A phenylalanine on a β-strand sat at the heart of this site on the target, an HTH luxR-type domain-containing protein from Actinomycetes. The structures here were modelled, not measured, so every effect on binding is a prediction.

The target: MNVINAGVQRLLASASHEVLVMGGALNNIRRVDHENLRRGVRYRVLVPDADRLLPQLGAFVLAGGDVRTLPQVPANAVVVDGAHAVLASDQTVAVFALTSVVTTTAELFERLWRTATPFTDRPHATGLTARERDLLVLLNIGCTDESAAARLDVSVRTVRRMVADLMNRLGARSRFQAGAKAADRGWLLEEAS

The starting 63-residue minibinder: SDSLDKSAEKIVKMLQKAFGIPVEKYYKAKKKGDDEAIKEYFKELGVSLYDEDGNELVSYELK

Computed backbone of the complex, before any changes:
């Protein structure tokens, strides 16, 4: 549930450098976390795969949070500026300045971080990037290169390069043939419209 | 108080088991029912405790 209390909120508001977050803390992303991001505090967040569809997660990444996922995350913890650790259990929240606890928690985070999958760079089964898949969808519904460039916030030259690369990977000689081949290979599989 | 006792013992057991932190002072204070000694134990370690409602049970000063 909501484990952020006045003491934890004061600690988070004092952050000046970096906040490390493990576990379900993103269910409770708060105004203080967004305010910290705006002030230039770095956030690195480990989220279990089961939580990656939480709606606030996308907004947090767009605001500059660095999010990665793992199949499971073994602890529910926060580290602030390498100086304080928050550990939450069923009914108790404890804040530690005790160096052994802070250091151990941060080291666990760093080890897990190295193996975690970036939230926005997770490989698709087709080997396409998210942007490449988005482009294919836009072209399939009839967007011009100019319209697709505007919707993807890239240059028309970038769209044309991406189209050429996709056609080459498909072995297609026309955009019509590319569309047919992409559909046959399941490259137009949608996560959400 | 009852809230301090419940929260404190869970943390003390974890500190002992996972980090090897000495717990004798805590249990001596608990046996006497000396809440101020219990609070001092956590303050000296640099541990603040909050209950499930978010009430501050003991606090060290933040840096």
């Amino acid at each position: 549930m909501n484990v952020i209390n006045a003491g934890v909120q004061r600690l988070l508001a004092s952050a000046s450098h970096e906040v490390l977050v493990m576990g379900g803390a993103l269910n409770n992303i708060r105004r203080v976390d967004h305010e910290n991001l705006r002030r230039g505090v770095r956030y690195r967040v480990l989220v279990p795969d089961a939580d990656r569809l939480l709606p606030q997660l996308g907004a947090f990444v767009l605001a500059g949070g660095d999010v990665r996922t793992l199949p499971q995350v073994p602890a529910n913890a926060v580290v602030v500026d390498g100086a304080h650790a928050v550990l939450a259990s069923d009914q108790t929240v404890a804040v530690f300045a005790l160096t052994s606890v802070v250091t151990t928690t941060a080291e666990l985070f760093e080890r897990l971080w190295r193996t975690a999958t970036p939230f926005t760079d997770r490989p698709h089964a087709t080997g396409l990037t998210a942007r490449e898949r988005d482009l294919l969808v836009l072209l399939n519904i009839g967007c011009t290169d100019e319209s697709a460039a505007a919707r993807l916030d890239v240059s028309v030259r970038t769209v044309r390069r991406m189209v050429a690369d996709l056609m080459n990977r498909l072995g297609a000689r026309s955009r019509f043939q590319a569309g047919a081949k992409a559909a046959d290979r399941g490259w137009l599989l949608e996560e959400a419209s | 108080s009852d809230s301090l006792d419940k929260s404190a013992e869970k943390i003390v057991k974890m500190l002992q088991k996972a980090f090897g932190i000495p717990v004798e002072k805590y249990y001596k204070a608990k046996k006497k029912g000396d809440d101020e000694a219990i609070k001092e134990y956590f303050k000296e370690l640099g541990v603040s405790l909050y209950d499930e409602d978010g009430n501050e049970l003991v606090s060290y000063e933040l840096k």

That phenylalanine, F96, lay against binder residues I11, M14 and V47. The binder's first helix covered it, while binder residues 46, 48, 50 and 52 made backbone hydrogen bonds to the target's A97, V95, V93 and Q91, pairing strand with strand.

The first candidate combined K32A and E52K. K32, in the binder's second helix, had no lasting contact, and loop residue E52 rested against target Q91. The predicted effect on binding was favorable, and this became the baseline. K52 kept the same contacts and A32 made none. A positive charge may have suited the nearby target D90, though neither mutation was tested alone.

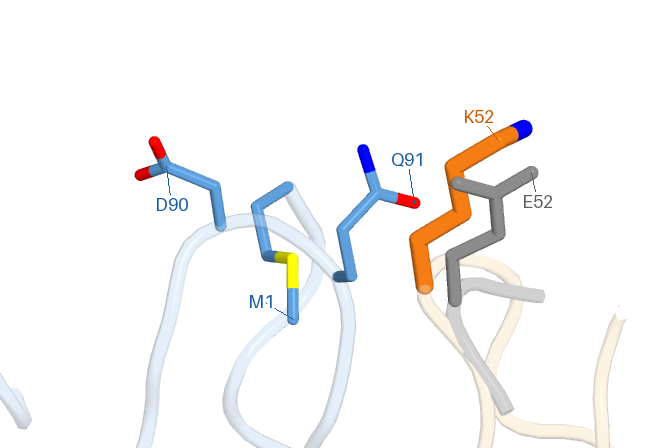
E52K near target M1, D90 and Q91, with the old side chain gray, the new one orange and target residues blue. These views use one predicted model apiece and draw its polar contacts as dashes; the text follows the consensus of the predictions, so the two can differ.

Next came L45S and G46N. L45, in the third helix, grazed target L98, and loop residue G46 bonded to target A97. Predicted binding deteriorated sharply against the baseline. N46 kept the bond and added packing on A97, while binder Y60 lost a hydrogen bond to target H84. These small changes did not explain so large a drop.

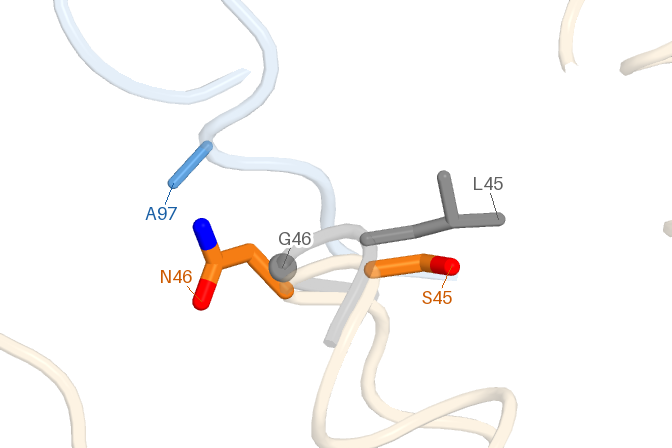
G46N and L45S beside target A97.

Consider I11L, L15V, G46V and S48L. In the first helix, I11 touched target A94 and F96, and L15 touched F96, while G46 and S48 supplied backbone bonds. The set was predicted to worsen binding greatly. The binder shifted, L11 had no stable contact, and V46 met F96 but lost the bond to target A97. The reshaped side chains probably fitted the original pose poorly.

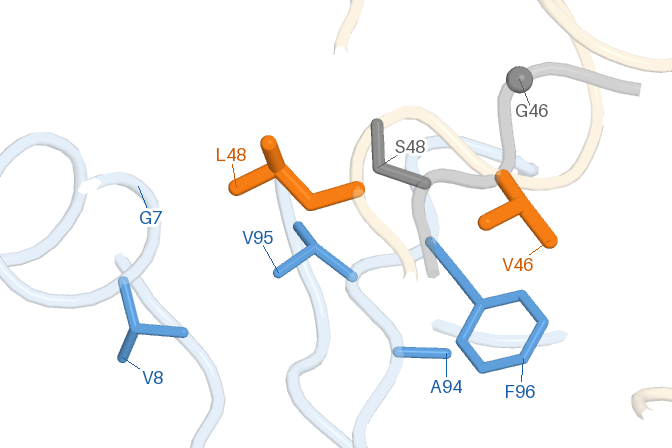
S48L and G46V with target G7, V8, A94, V95 and F96.

Y50R replaced a strand tyrosine that lay across the target's N5, G7, V93 and V95. The computed call on binding was strongly unfavorable, and the binder could no longer be placed reliably. A flat ring likely covered this patch, left open by a glycine, in a way that flexible, charged arginine could not.

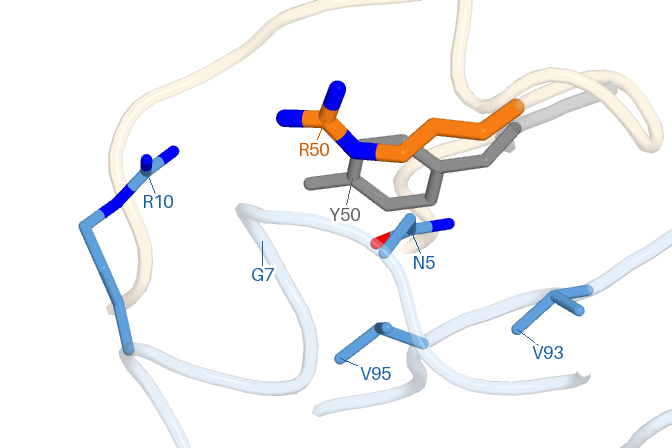
Y50R among target N5, G7, R10, V93 and V95.

Another candidate carried S7L, L45F, S48Y and G54A. Binder S7, in the first helix, hydrogen-bonded to target T92, and S48 paired with target V95; L45 and G54 only brushed target L98 and N5, respectively. The binder's modelled hold loosened greatly, and no dependable pose emerged. Crowding or the missing S7 hydroxyl could have contributed, but the causes could not be separated.

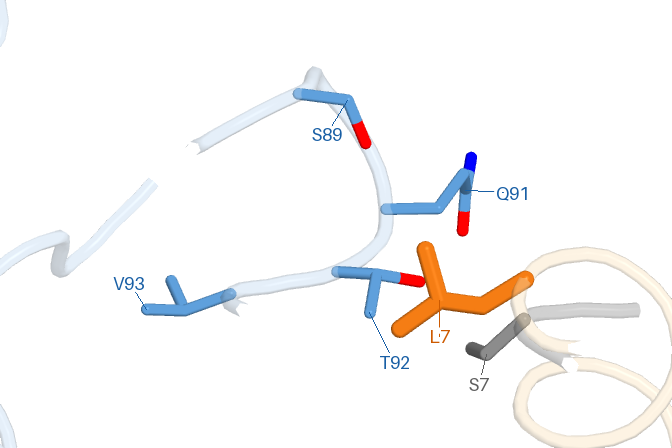
S7L, laid onto the earlier design's pose, with target S89, Q91, T92 and V93.

S7T, K10N, L15V and F19G all fell in the first helix. S7 met target T92, K10 had no regular partner, L15 met target F96, and F19 covered target S100, V101 and T104. What they did to predicted binding was weaken it severely. N10 took over the hydrogen bond to T92 from position 7, but G19 hardly reached the target. Losing the ring, and putting glycine in a helix, were plausible costs.

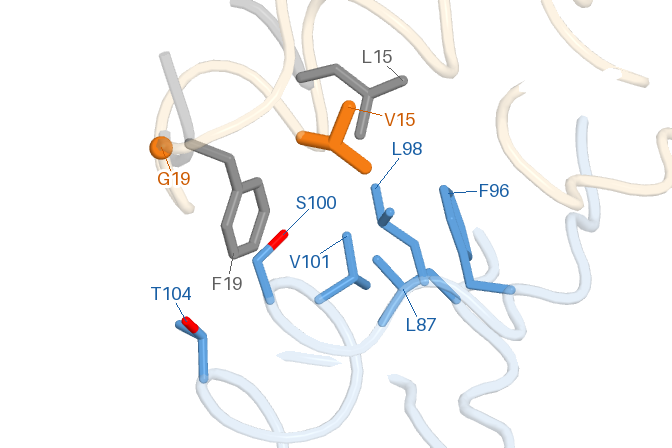
L15V and F19G facing target L87, F96, L98, S100, V101 and T104.

K10E changed that unengaged lysine alone. Its predicted effect was favorable, and it joined the baseline. E10 hydrogen-bonded to target S89 and T92, whose hydroxyls probably made good partners for a carboxylate. Binder M14 also gained contact with target L87. Binder Y60 lost its bond to target H84, suggesting that this bond was dispensable.

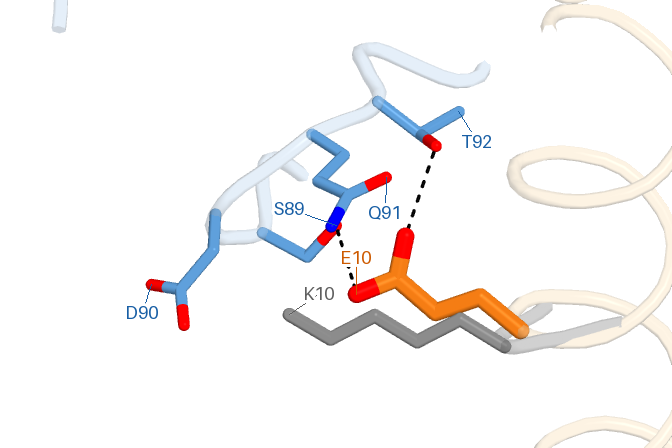
K10E beside target S89, D90, Q91 and T92.

Then came K6I, I11T, G46K and S48T. In the first helix, K6 touched target Q91 and I11 touched target T92, A94 and F96; the other two made backbone bonds. Computed binding improved over the baseline, and all four were kept. Both bonds survived, I6 stayed on Q91, and T11 made only light contact. K46 now leaned on target A97, and binder S7 and E10 gained bonds to the backbone of Q91. Together these gains may have outweighed the lost packing.

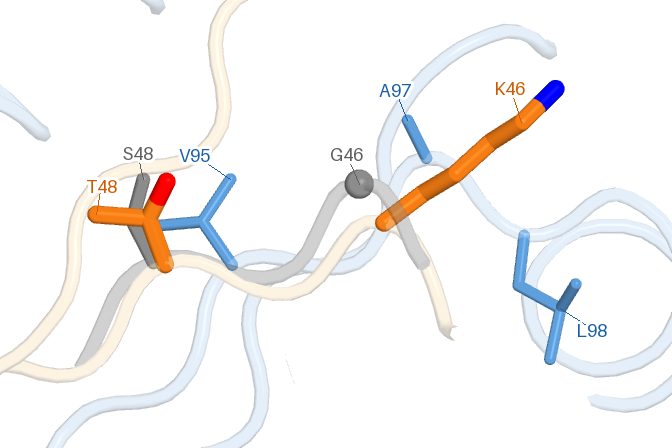
G46K and S48T along target V95, A97 and L98.

Take K46W, at the lysine resting on target A97. It was predicted to worsen binding, so lysine stayed. Tryptophan kept the backbone bond and even added contact with target L98, so the contacts offered no explanation. Perhaps the loop accommodated a flexible chain better than a rigid ring.

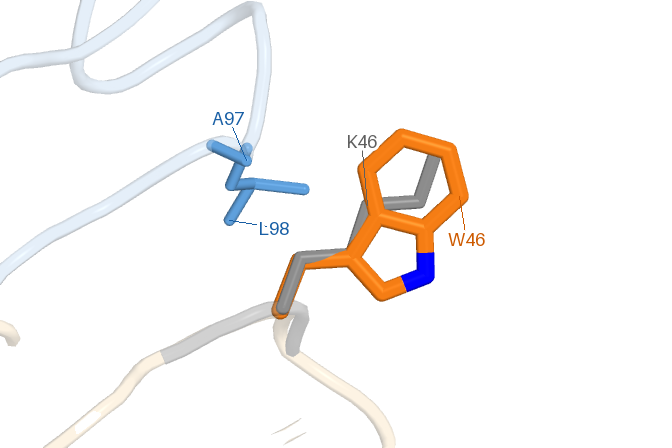
K46W beside target A97 and L98.

L49I altered a strand leucine that sat against target A94. The computed call was neutral, and the baseline stood. I49 merely skimmed target T92 and V93, which suggested that the leucine's contact contributed little.

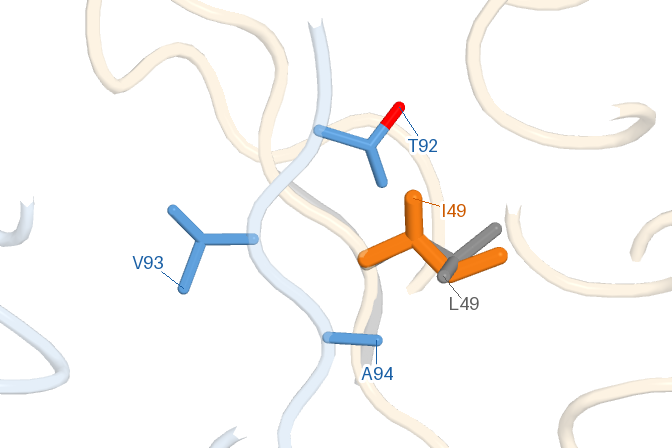
L49I with target T92, V93 and A94.

E10K and K52E restored two starting residues. E10 had been bonding to target S89, Q91 and T92, close to the like charge of D90, and K52 paired with Q91. The predicted hold loosened greatly. K10 formed a salt bridge with D90 and a bond to Q91 but lost S89 and T92, while E52 kept the same contacts. The glutamate's network was probably worth more than the salt bridge, though position 52 may have shared the cost.

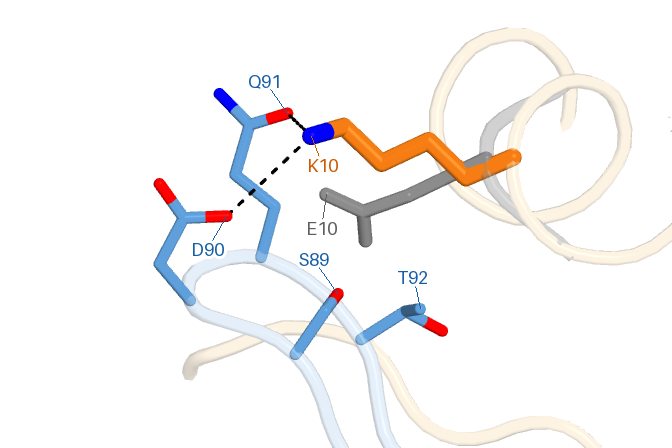
E10K near target S89, D90, Q91 and T92.

S7A, A18M, Y27E and K46G arrived together. S7 bonded to target Q91 and T92, K46 lay on target A97, and helix residues A18 and Y27 had no consistent contact. What the four did to modelled binding was weaken it. A7 lost the hydrogen bonds and G46 the packing, either of which might explain the decline. M18 only grazed the target, and E27 stayed clear.

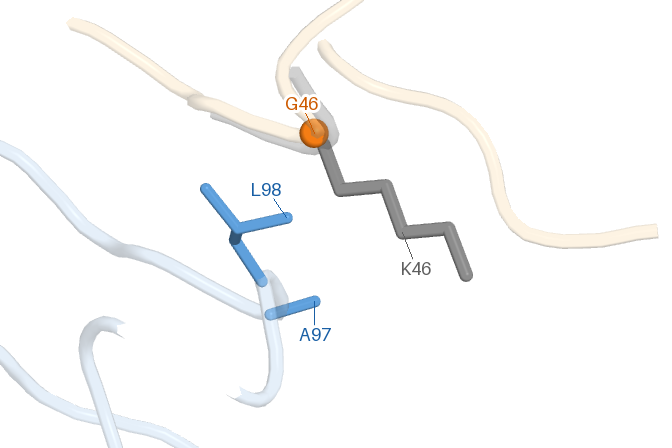
K46G beside target A97 and L98.

A further candidate combined S7T, K46V, V47F and Y50S. S7 and K46 had the contacts just described, V47 touched target F96, and Y50 covered its patch around target G7. The predicted effect was highly detrimental, leaving no trustworthy pose. Loss of the tyrosine ring was a reasonable suspect given Y50R, although it was not isolated here.

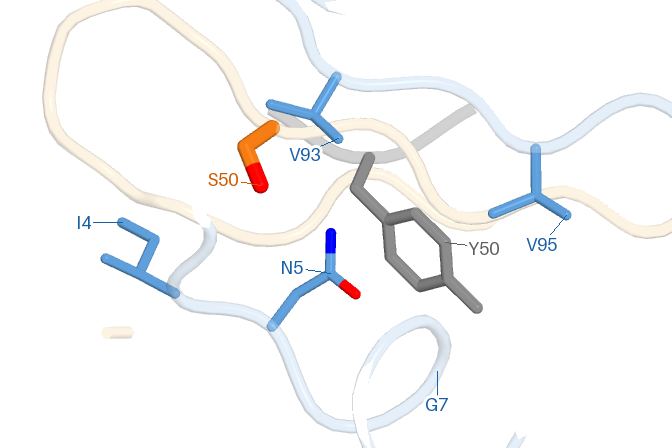
Y50S among target I4, N5, G7, V93 and V95.

Next were A18M, L45N, V47T and L49I. A18 was unengaged, L45 brushed target L98, and V47 and L49 met target F96 and A94, respectively. Predicted binding improved, and this became the baseline. M18 settled against target L87, T47 kept F96, and binder I21 regained an earlier contact with L98; N45 and I49 touched only lightly. Wider nonpolar coverage may have helped, but A18M had also appeared in a losing set and could not be credited alone.

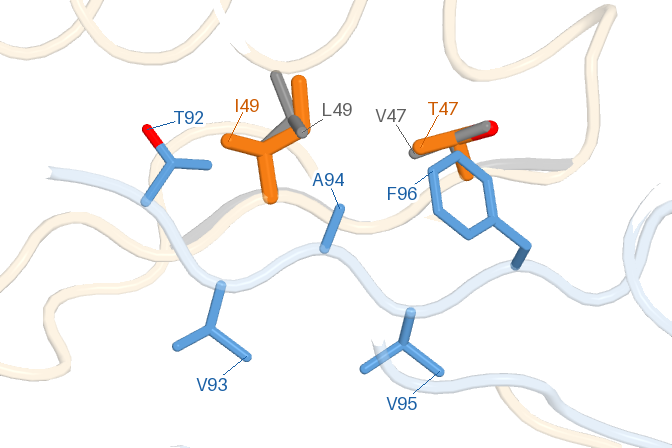
V47T and L49I along target T92, V93, A94, V95 and F96.

Now consider E10L, T11M, M14Y and K52S. E10 held its polar network, while T11, M14 and K52 touched target F96, L87 and Q91, respectively. The set was expected to worsen binding greatly, and its pose was uncertain. Leucine could not reproduce the carboxylate's hydrogen bonds, and two larger neighbors may have crowded the helix.

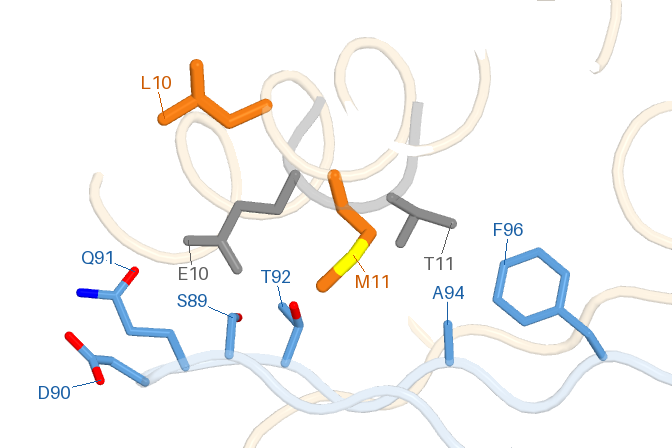
E10L and T11M with target S89, D90, Q91, T92, A94 and F96.

The best design therefore carried K6I, K10E, I11T, A18M, K32A, L45N, G46K, V47T, S48T, L49I and E52K. It was predicted to bind far better than the start, with a confidently modelled interface.

Its sequence: SDSLDISAEETVKMLQKMFGIPVEKYYKAKKAGDDEAIKEYFKENKTTIYDKDGNELVSYELK

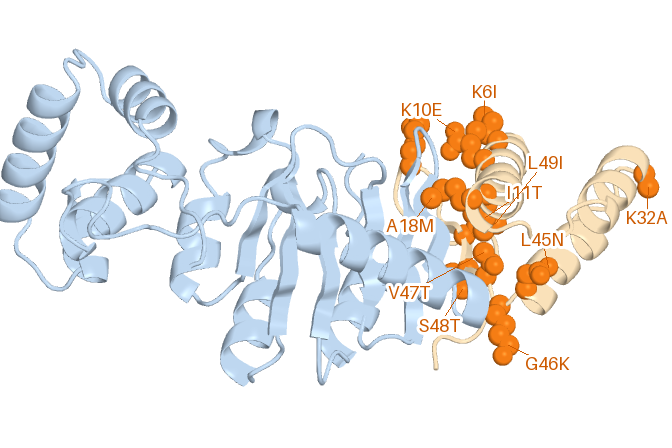
The final complex, with the target pale blue, the binder pale orange and side chains that differ from the start as orange spheres.

The predictions favored a binder that paired its backbone with the target from Q91 to A97, with tyrosine at binder position 50 covering target N5, G7, V93 and V95. In the helix, they favored glutamate at 10 and a small hydroxyl at 7 facing the target's S89 to T92 turn, then nonpolar residues at 14, 15, 18 and 19 over target L87, F96, V101 and T104. Threonines at binder positions 11 and 47 were tolerated beside F96, and position 49 accepted leucine or isoleucine. Lysines suited 46 and 52, though most of these preferences came from grouped mutations.

The predictions argued most directly against arginine at 50, tryptophan at 46 and lysine at 10, despite its possible salt bridge with target D90. Less certainly, they discouraged removing the binder's F19 ring, replacing its S7, or putting bulky residues at 48.